# Tuning a helical minibinder against a flavodoxin-like protein

The surface covered by this binder centers on a helical stretch of the target, where exposed hydrophobic side chains lie among polar and charged ones, and it extends onto neighboring loops. The target is a flavodoxin-like domain-containing protein from Eubacteriales, and the binder is an 87-residue miniprotein with four helices.

Target sequence: MKTAVAYYSLGGTTRSYARAEAKARNADLIELTPKTPYNRFTAFVRGCPEAVKQKAVALDGMPLFVGYDRVVLMAPVWAGYPAPVFNSAVELLPPGTEVEVILVSGSGNSEKSRAKVRLQIKKRGCTLTAQRDIRASR

Starting binder sequence: HESPEERRRRETREQAAASLGGLQRMYARFDAQGALSPEAKAFFHRAFALLRKAIATGDAAYIEEAERLFETEAGRRILDSLMGRLD

Folding the sequences together gives this model.
């Protein structure tokens, strides 16, 4: 089973967990970069409303998920939802792909979005096999 | 008809106004939850003042200063504590 770990990170915390996850799984590591970058300010005032609406944003480069049986999507939690880059990644998933979702936050809580994320993955024609949070304390 | 400089100032005012509105809505949400310490309130009021100056002057430097405020040790601490509380 060929696996990719695809991630977005604002300040590097999610990147650290994504690197460890890819190593543990012997998976390819794919960084997702929005064409219009976020800083802490724009993540707060623009990114959080976008995340709650599950809005996709333009990505830099041309990341592709073709050739993977499984994609592990990793992103920070903004306003209880995955950051907007996560939504862009979902739109790139080939239908039939097996998907795991791992969200990273200081509080470790994404419960309000769990059902909506499951539906989003299902609507893409993919199978969600795992959905969990990592608490990035300290 | 609009010069490049006039366009830049207009875009700066629009960006600052949108940012101020978004920040004020987040402030109101957290204040209603009782989630804002006096330090957090003072921090947000500094950001509001900078964005209002950007609106008044069309000078993007005030937006940049507001953004830099969020990257300080205090700004990172305050924002990280609040991001998991958003609804």
């Amino acid at each position: 089973m060929k696996t990719a770990v695809a991630y977005y990170s604002l300040g590097g915390t999610t990147r650290s967990y994504a690197r460890a996850e890819a190593k543990a799984r012997n998976a390819d590591l794919i960084e997702l970069t929005p064409k219009t970058p976020y800083n802490r300010f724009t993540a707060f005032v623009r990114g959080c409303p976008e995340a709650v609406k599950q809005k996709a944003v333009a990505l830099d480069g041309m990341p592709l998920f073709v050739g993977y049986d499984r994609v592990v999507l990793m992103a920070p939690v903004w306003a209880g939802y995955p950051a907007p880059v996560f939504n862009s990644a979902v739109e790139l998933l080939p239908p039939g792909t097996e998907v795991e979702v791992i969200l990273v936050s200081g509080s470790g809580n994404s419960e309000k979005s769990r059902a909506k994320v499951r539906l989003q993955i299902k609507k893409r024609g993919c199978t969600l096999t795992a959905q969990r949070d990592i608490r990035a304390s300290r | 008809h609009e010069s490049p400089e006039e366009r830049r100032r207009r875009e700066t005012r629009e960006q600052a106004a949108a940012s101020l509105g978004g920040l004020q809505r987040m402030y109101a949400r957290f204040d209603a939850q009782g989630a804002l310490s006096p330090e957090a309130k003072a921090f947000f009021h500094r950001a509001f003042a900078l964005l209002r100056k950007a609106i008044a002057t069309g000078d993007a430097a005030y937006i940049e200063e507001a953004e830099r405020l969020f990257e300080t040790e205090a700004g990172r601490r305050i924002l990280d504590s609040l991001m998991g509380r958003l609804d």

All structures and binding changes here are computed predictions, not measurements.

In the starting model, target F41 sits among binder residues S19, L51, E67 and F70, while target F44 meets binder L23, M26, F30, F44, L79 and M83. Note that both chains have an F44. Target R40 forms salt bridges with binder E71 and D80. Each round makes one or more mutations in the template, meaning the best binder so far, and is judged against it.

## Round 1: L51R

The predicted effect of L51R on binding is strongly detrimental. In the template, L51 on helix 2 rests against target F41. With arginine there, the binder cannot be placed reliably, so there are no new contacts to interpret. A likely cause is the cost of forcing a long, charged side chain into the nonpolar space around an aromatic ring. L51 stays.

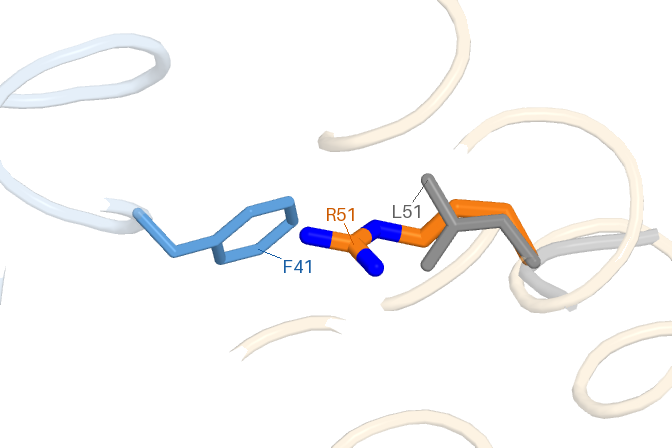
L51R beside target F41, with the variant overlaid on the template's pose, the old side chain in gray, the new one in orange and the target residue in blue. Dashes in these pictures mark polar contacts in a single prediction; the text goes by what most predictions agree on, which may be fewer bonds.

## Round 2: F44Y

Versus the template, the F44Y variant is predicted to be about an equally good binder. This helix 2 position touches target F44 with either ring. Elsewhere, binder A66 gains contact with target F41, and binder E71 loses its hydrogen bond to the backbone of target R40. The extra hydroxyl seems tolerated but offers no clear benefit, so the template is unchanged.

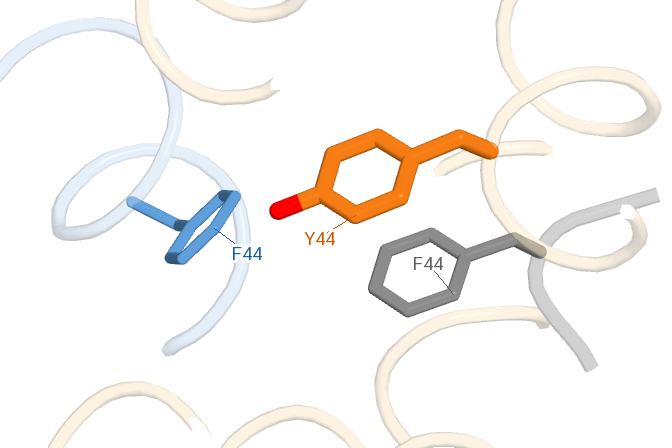
The binder's F44Y mutation next to the target's F44.

## Round 3: S19V

With S19V, the binder is expected to bind less tightly. S19, on helix 1, lies against target F41, and the valine variant yields no dependable model of the complex. Valine might look like a natural neighbor for phenylalanine, but its branched, nonpolar side chain may fit this spot less well than a small polar one. The mutation is dropped.

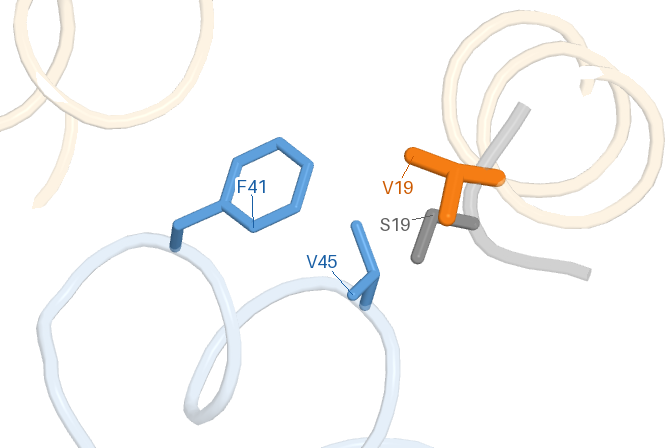
S19V with target F41 and V45.

## Round 4: G22T

Relative to the template, G22T is predicted to be highly beneficial for binding. Glycine at this helix 1 position makes no consistent contact, whereas threonine reaches target V45. Binder S19 now touches V45 too, and binder A66 meets target F41, although binder L79 loses contact with target R40. Threonine probably fills a gap beside V45, and replacing a flexible glycine may also steady the helix. G22T enters the template.

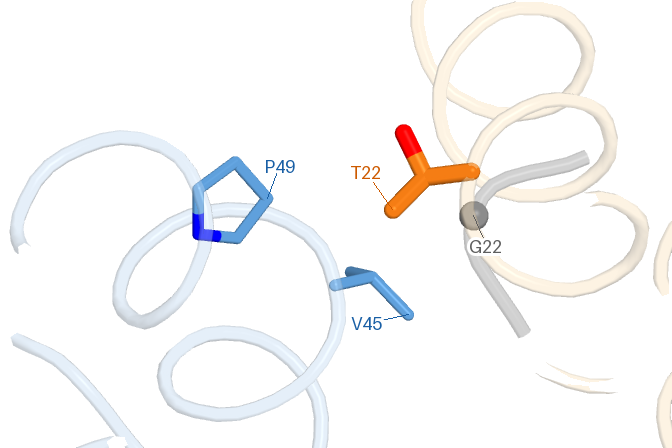
G22T with target V45 and P49.

## Round 5: S19D

S19D improves predicted affinity over the template. Aspartate keeps serine's contacts with target F41 and V45 and adds a salt bridge to target R46, which binder Q15 now touches as well. Compare round 3: position 19 seems to lie at the rim of the hydrophobic patch, where a short acidic side chain can pair with a nearby charge as valine cannot. The template now carries G22T and S19D.

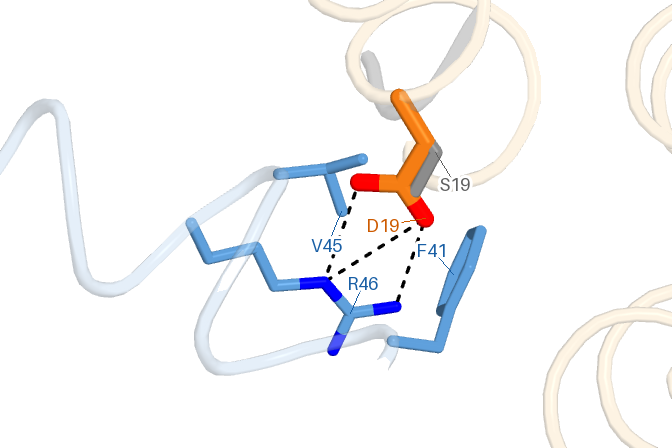
S19D with target F41, V45 and R46.

## Round 6: Q15E

The Q15E variant is modelled as a weaker binder than the template. Q15 on helix 1 leans against target R46, and glutamate keeps that contact while adding a salt bridge. The contacts alone therefore do not explain the loss. One possibility is that a second acid, a helical turn from binder D19, repels it and competes for the same arginine. Q15 stays.

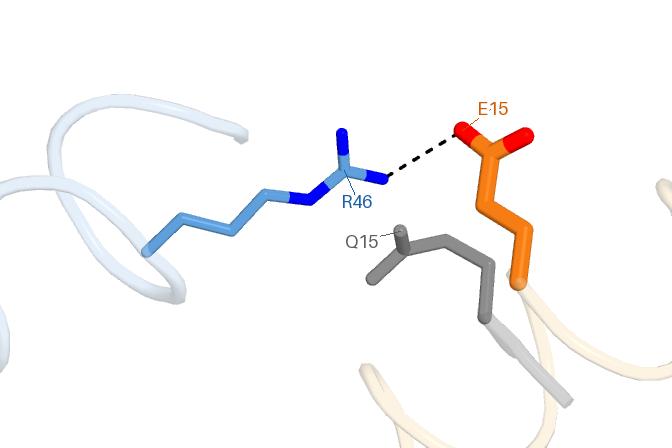
Q15E beside target R46.

## Round 7: I63K

The computed effect of I63K on binding is severely detrimental. I63 on helix 3 only grazes target F41 and R46, but lysine puts a positive charge close to that arginine. Binder L51 and A66 also lose touch with target F41, and binder E67 no longer rests against target N39. Charge repulsion plausibly disturbs this whole side of the interface, and the mutation is discarded.

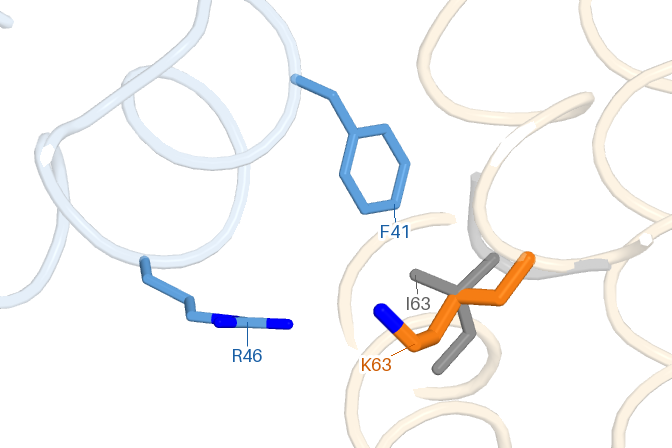
I63K with target F41 and R46.

## Round 8: T22N and R76E

Versus the template, the variant with T22N and R76E is predicted to bind about equally well. At binder position 22, asparagine trades packing against target V45 for a hydrogen bond to its backbone. On helix 4, glutamate still touches target R40 and removes the close approach of two positive charges. Binder D87 also gains a hydrogen bond to target S9. The mutations could each be neutral or could offset one another, and neither is kept.

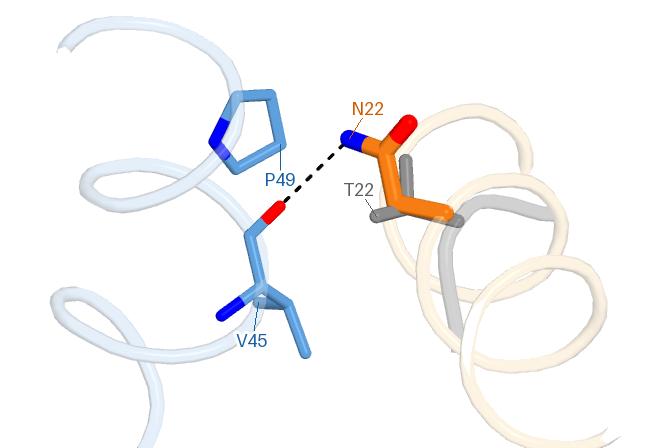
T22N with target V45 and P49.

## Round 9: D19W and D87S

With D19W and D87S, the binder is expected to bind much less tightly. Tryptophan spreads over target F41, T42 and V45 but gives up the salt bridge to target R46. At the binder's C terminus, D87 touches target G11 and hydrogen bonds with target T13 and T14, whereas serine merely brushes target K112. Lost polar contacts at both sites could contribute, and their shares cannot be separated. Both aspartates stay.

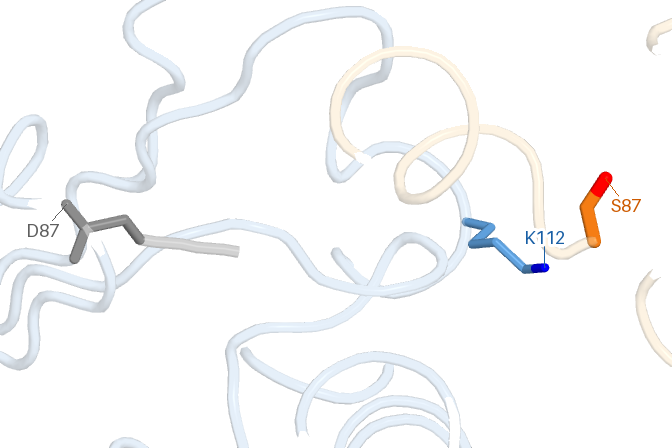
D87S near target K112, with the earlier binder overlaid on the new pose.

## Round 10: A66G

Relative to the template, A66G is predicted to be detrimental to binding. The methyl group of A66 on helix 3 touches target F41, and glycine leaves no lasting contact. A new contact between binder M83 and target C48 evidently does not compensate. Glycine may both open a small cavity and loosen the helix, so it is not adopted.

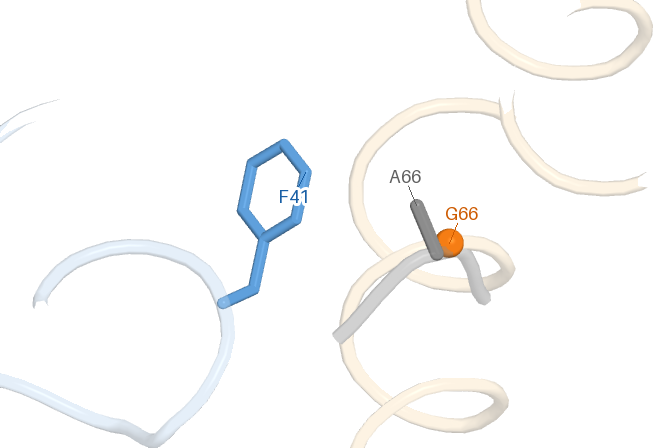
A66G beside target F41.

## Round 11: E67T and L86E

Together, E67T and L86E diminish predicted affinity versus the template. Threonine on helix 3 still touches target N39 but loses glutamate's hydrogen bond to it and the contact with target F41. In the binder's tail, L86 nestles against target A43, F44 and W78, with a backbone hydrogen bond to W78. Glutamate gives these up and only skims target K112. A charge probably suits that nonpolar patch poorly, though either mutation could account for the loss. Neither is kept.

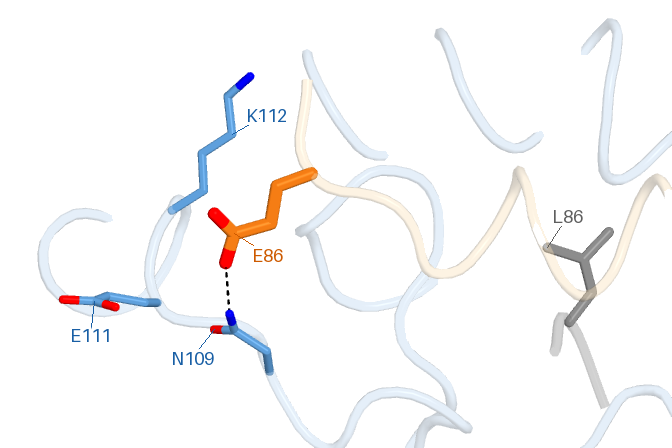
L86E with target N109, E111 and K112, with the earlier binder overlaid on the new pose.

## Round 12: D19L and E71Y

The variant with D19L and E71Y is modelled as a far weaker binder than the template. Leucine keeps the contacts with target F41 and V45 but cannot form the salt bridge to target R46. On helix 3, tyrosine meets target N39 in place of glutamate's contact with target R40 and hydrogen bond to its backbone. Binder L51 and A66 also lose target F41. A nonpolar residue at position 19 again accompanies a loss, although E71Y may share responsibility. The template stands.

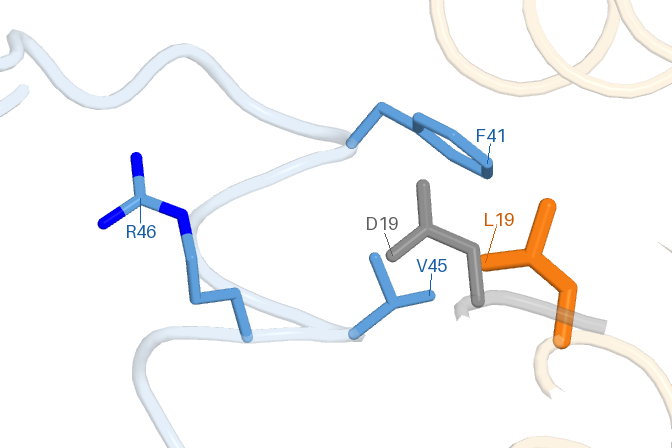
D19L with target F41, V45 and R46.

## Round 13: A66V

The predicted effect of A66V on binding is roughly neutral. Valine touches target F41 as alanine does, while binder L86 gains a contact with target A79 and a backbone hydrogen bond to target K112. Read alongside round 10, this suggests that position 66 benefits from a small nonpolar side chain and has room for more than a methyl group. The template does not change in this round.

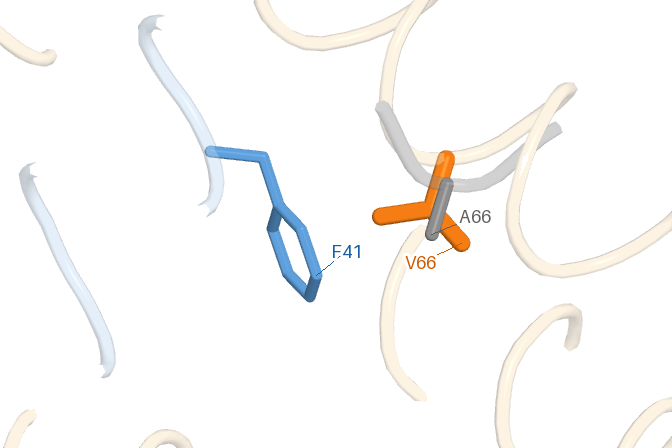
A66V beside target F41.

## Round 14: L79T

Versus the template, the L79T variant is computed to be a comparable binder. Threonine on helix 4 preserves leucine's contact with target F44 and adds a hydrogen bond to target R40. Binder M83 also reaches target C48, and binder R85 reaches target G106. The new polar contact may roughly balance the smaller hydrophobic surface. The template is again unchanged.

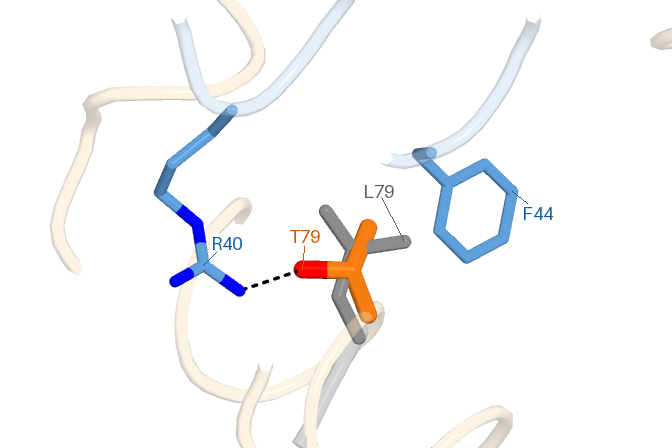
L79T with target R40 and F44.

## Round 15: F44V and R85T

With F44V and R85T, the binder is expected to bind about as tightly as before. Valine on helix 2 no longer reliably reaches target F44, and threonine in the tail loses arginine's hydrogen bond to the backbone of target S137. Meanwhile, binder D87 gains hydrogen bonds to target S9 and the backbone of target L10. Either the lost contacts matter little or the new ones make up for them. Neither mutation is carried forward.

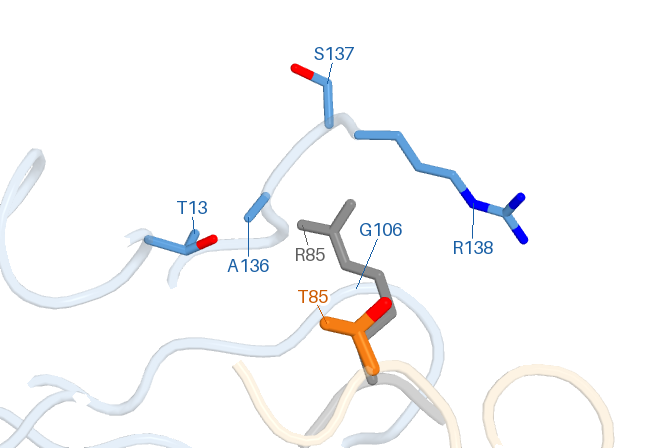
R85T with target T13, G106, A136, S137 and R138.

## Round 16: A66V and L79T

Relative to the template, combining A66V and L79T is predicted to be beneficial for binding. As in the single variants, binder V66 touches target F41, and binder T79 touches target F44 while hydrogen bonding to target R40. Binder L82 now joins the cluster around target F44 and binder M83 meets target C48, though binder M26 loses target P49. Each mutation is about neutral alone, so small gains may add up, or the pair may seat the binder better. Both enter the template.

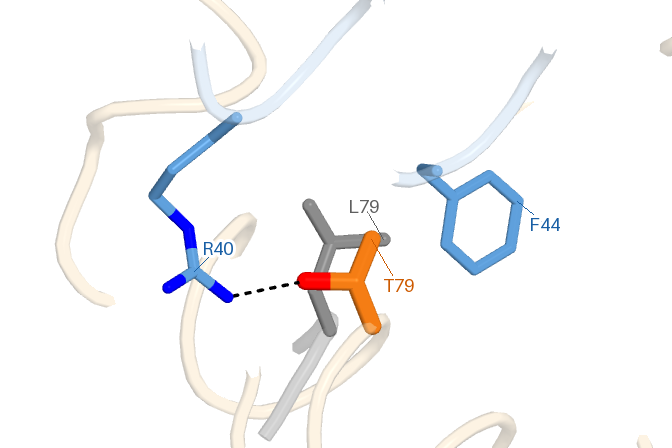
L79T in the double mutant, with target R40 and F44.

## Round 17: E71A and R85P

With E71A and R85P, predicted affinity stays close to the template's. Binder E71 lies against target R40, which alanine scarcely reaches. In the tail, proline keeps arginine's contact with target G106 but not with target R138. Binder D87 gains a backbone hydrogen bond to target T14, while binder L82 loses target F44. Neither original side chain appears essential here, but the pair brings no clear gain and is not kept.

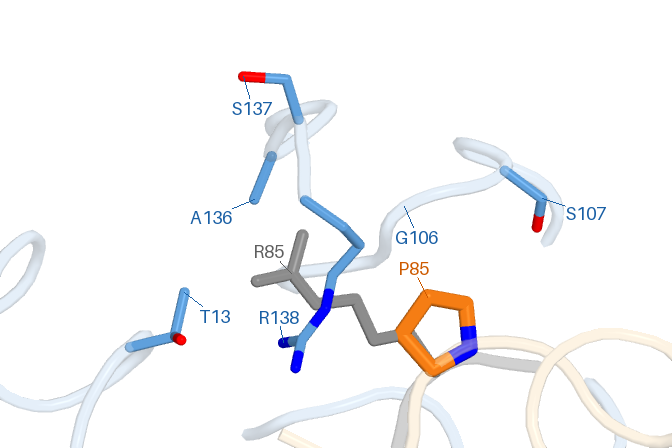
R85P with target T13, G106, S107, A136, S137 and R138.

## The final design

The best design overall comes from round 16. It carries S19D, G22T, A66V and L79T, and it is predicted to bind far better than the starting design.

Final binder sequence: HESPEERRRRETREQAAADLGTLQRMYARFDAQGALSPEAKAFFHRAFALLRKAIATGDAAYIEEVERLFETEAGRRITDSLMGRLD

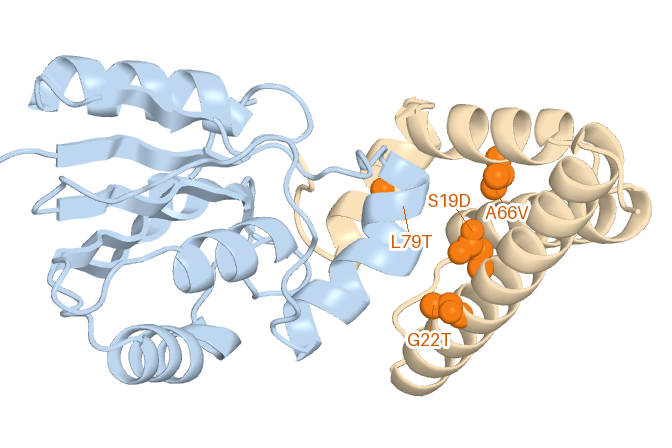
The final complex, with the target in pale blue, the binder in pale orange and the side chains that differ from the start as orange spheres.

## What this target wants from a binder

The predictions favor a largely nonpolar cradle for the target's two exposed phenylalanines. Binder L51, V66 and F70 surround target F41, while binder L23, M26, F30, L82, M83 and L86 gather around target F44. Binder position 22 does much better with threonine, which reaches target V45, than with glycine.

At the rim, the predictions favor well-placed polar partners for the target's arginines. Aspartate at binder position 19 pairs with target R46, and glutamine is preferred to a second acid at position 15. Binder D80 and T79 engage target R40, with the threonine showing a benefit only alongside V66. Binder positions 44, 71, 76 and 85 appear more forgiving, although that evidence comes mostly from paired mutations.

The predictions disfavor a positive charge at binder position 51 or 63, glycine at 22 or 66, and valine at 19. Less certainly, because these changes come only in pairs, they also argue against larger nonpolar residues at 19 and against giving up the contacts of binder E67, L86 and D87.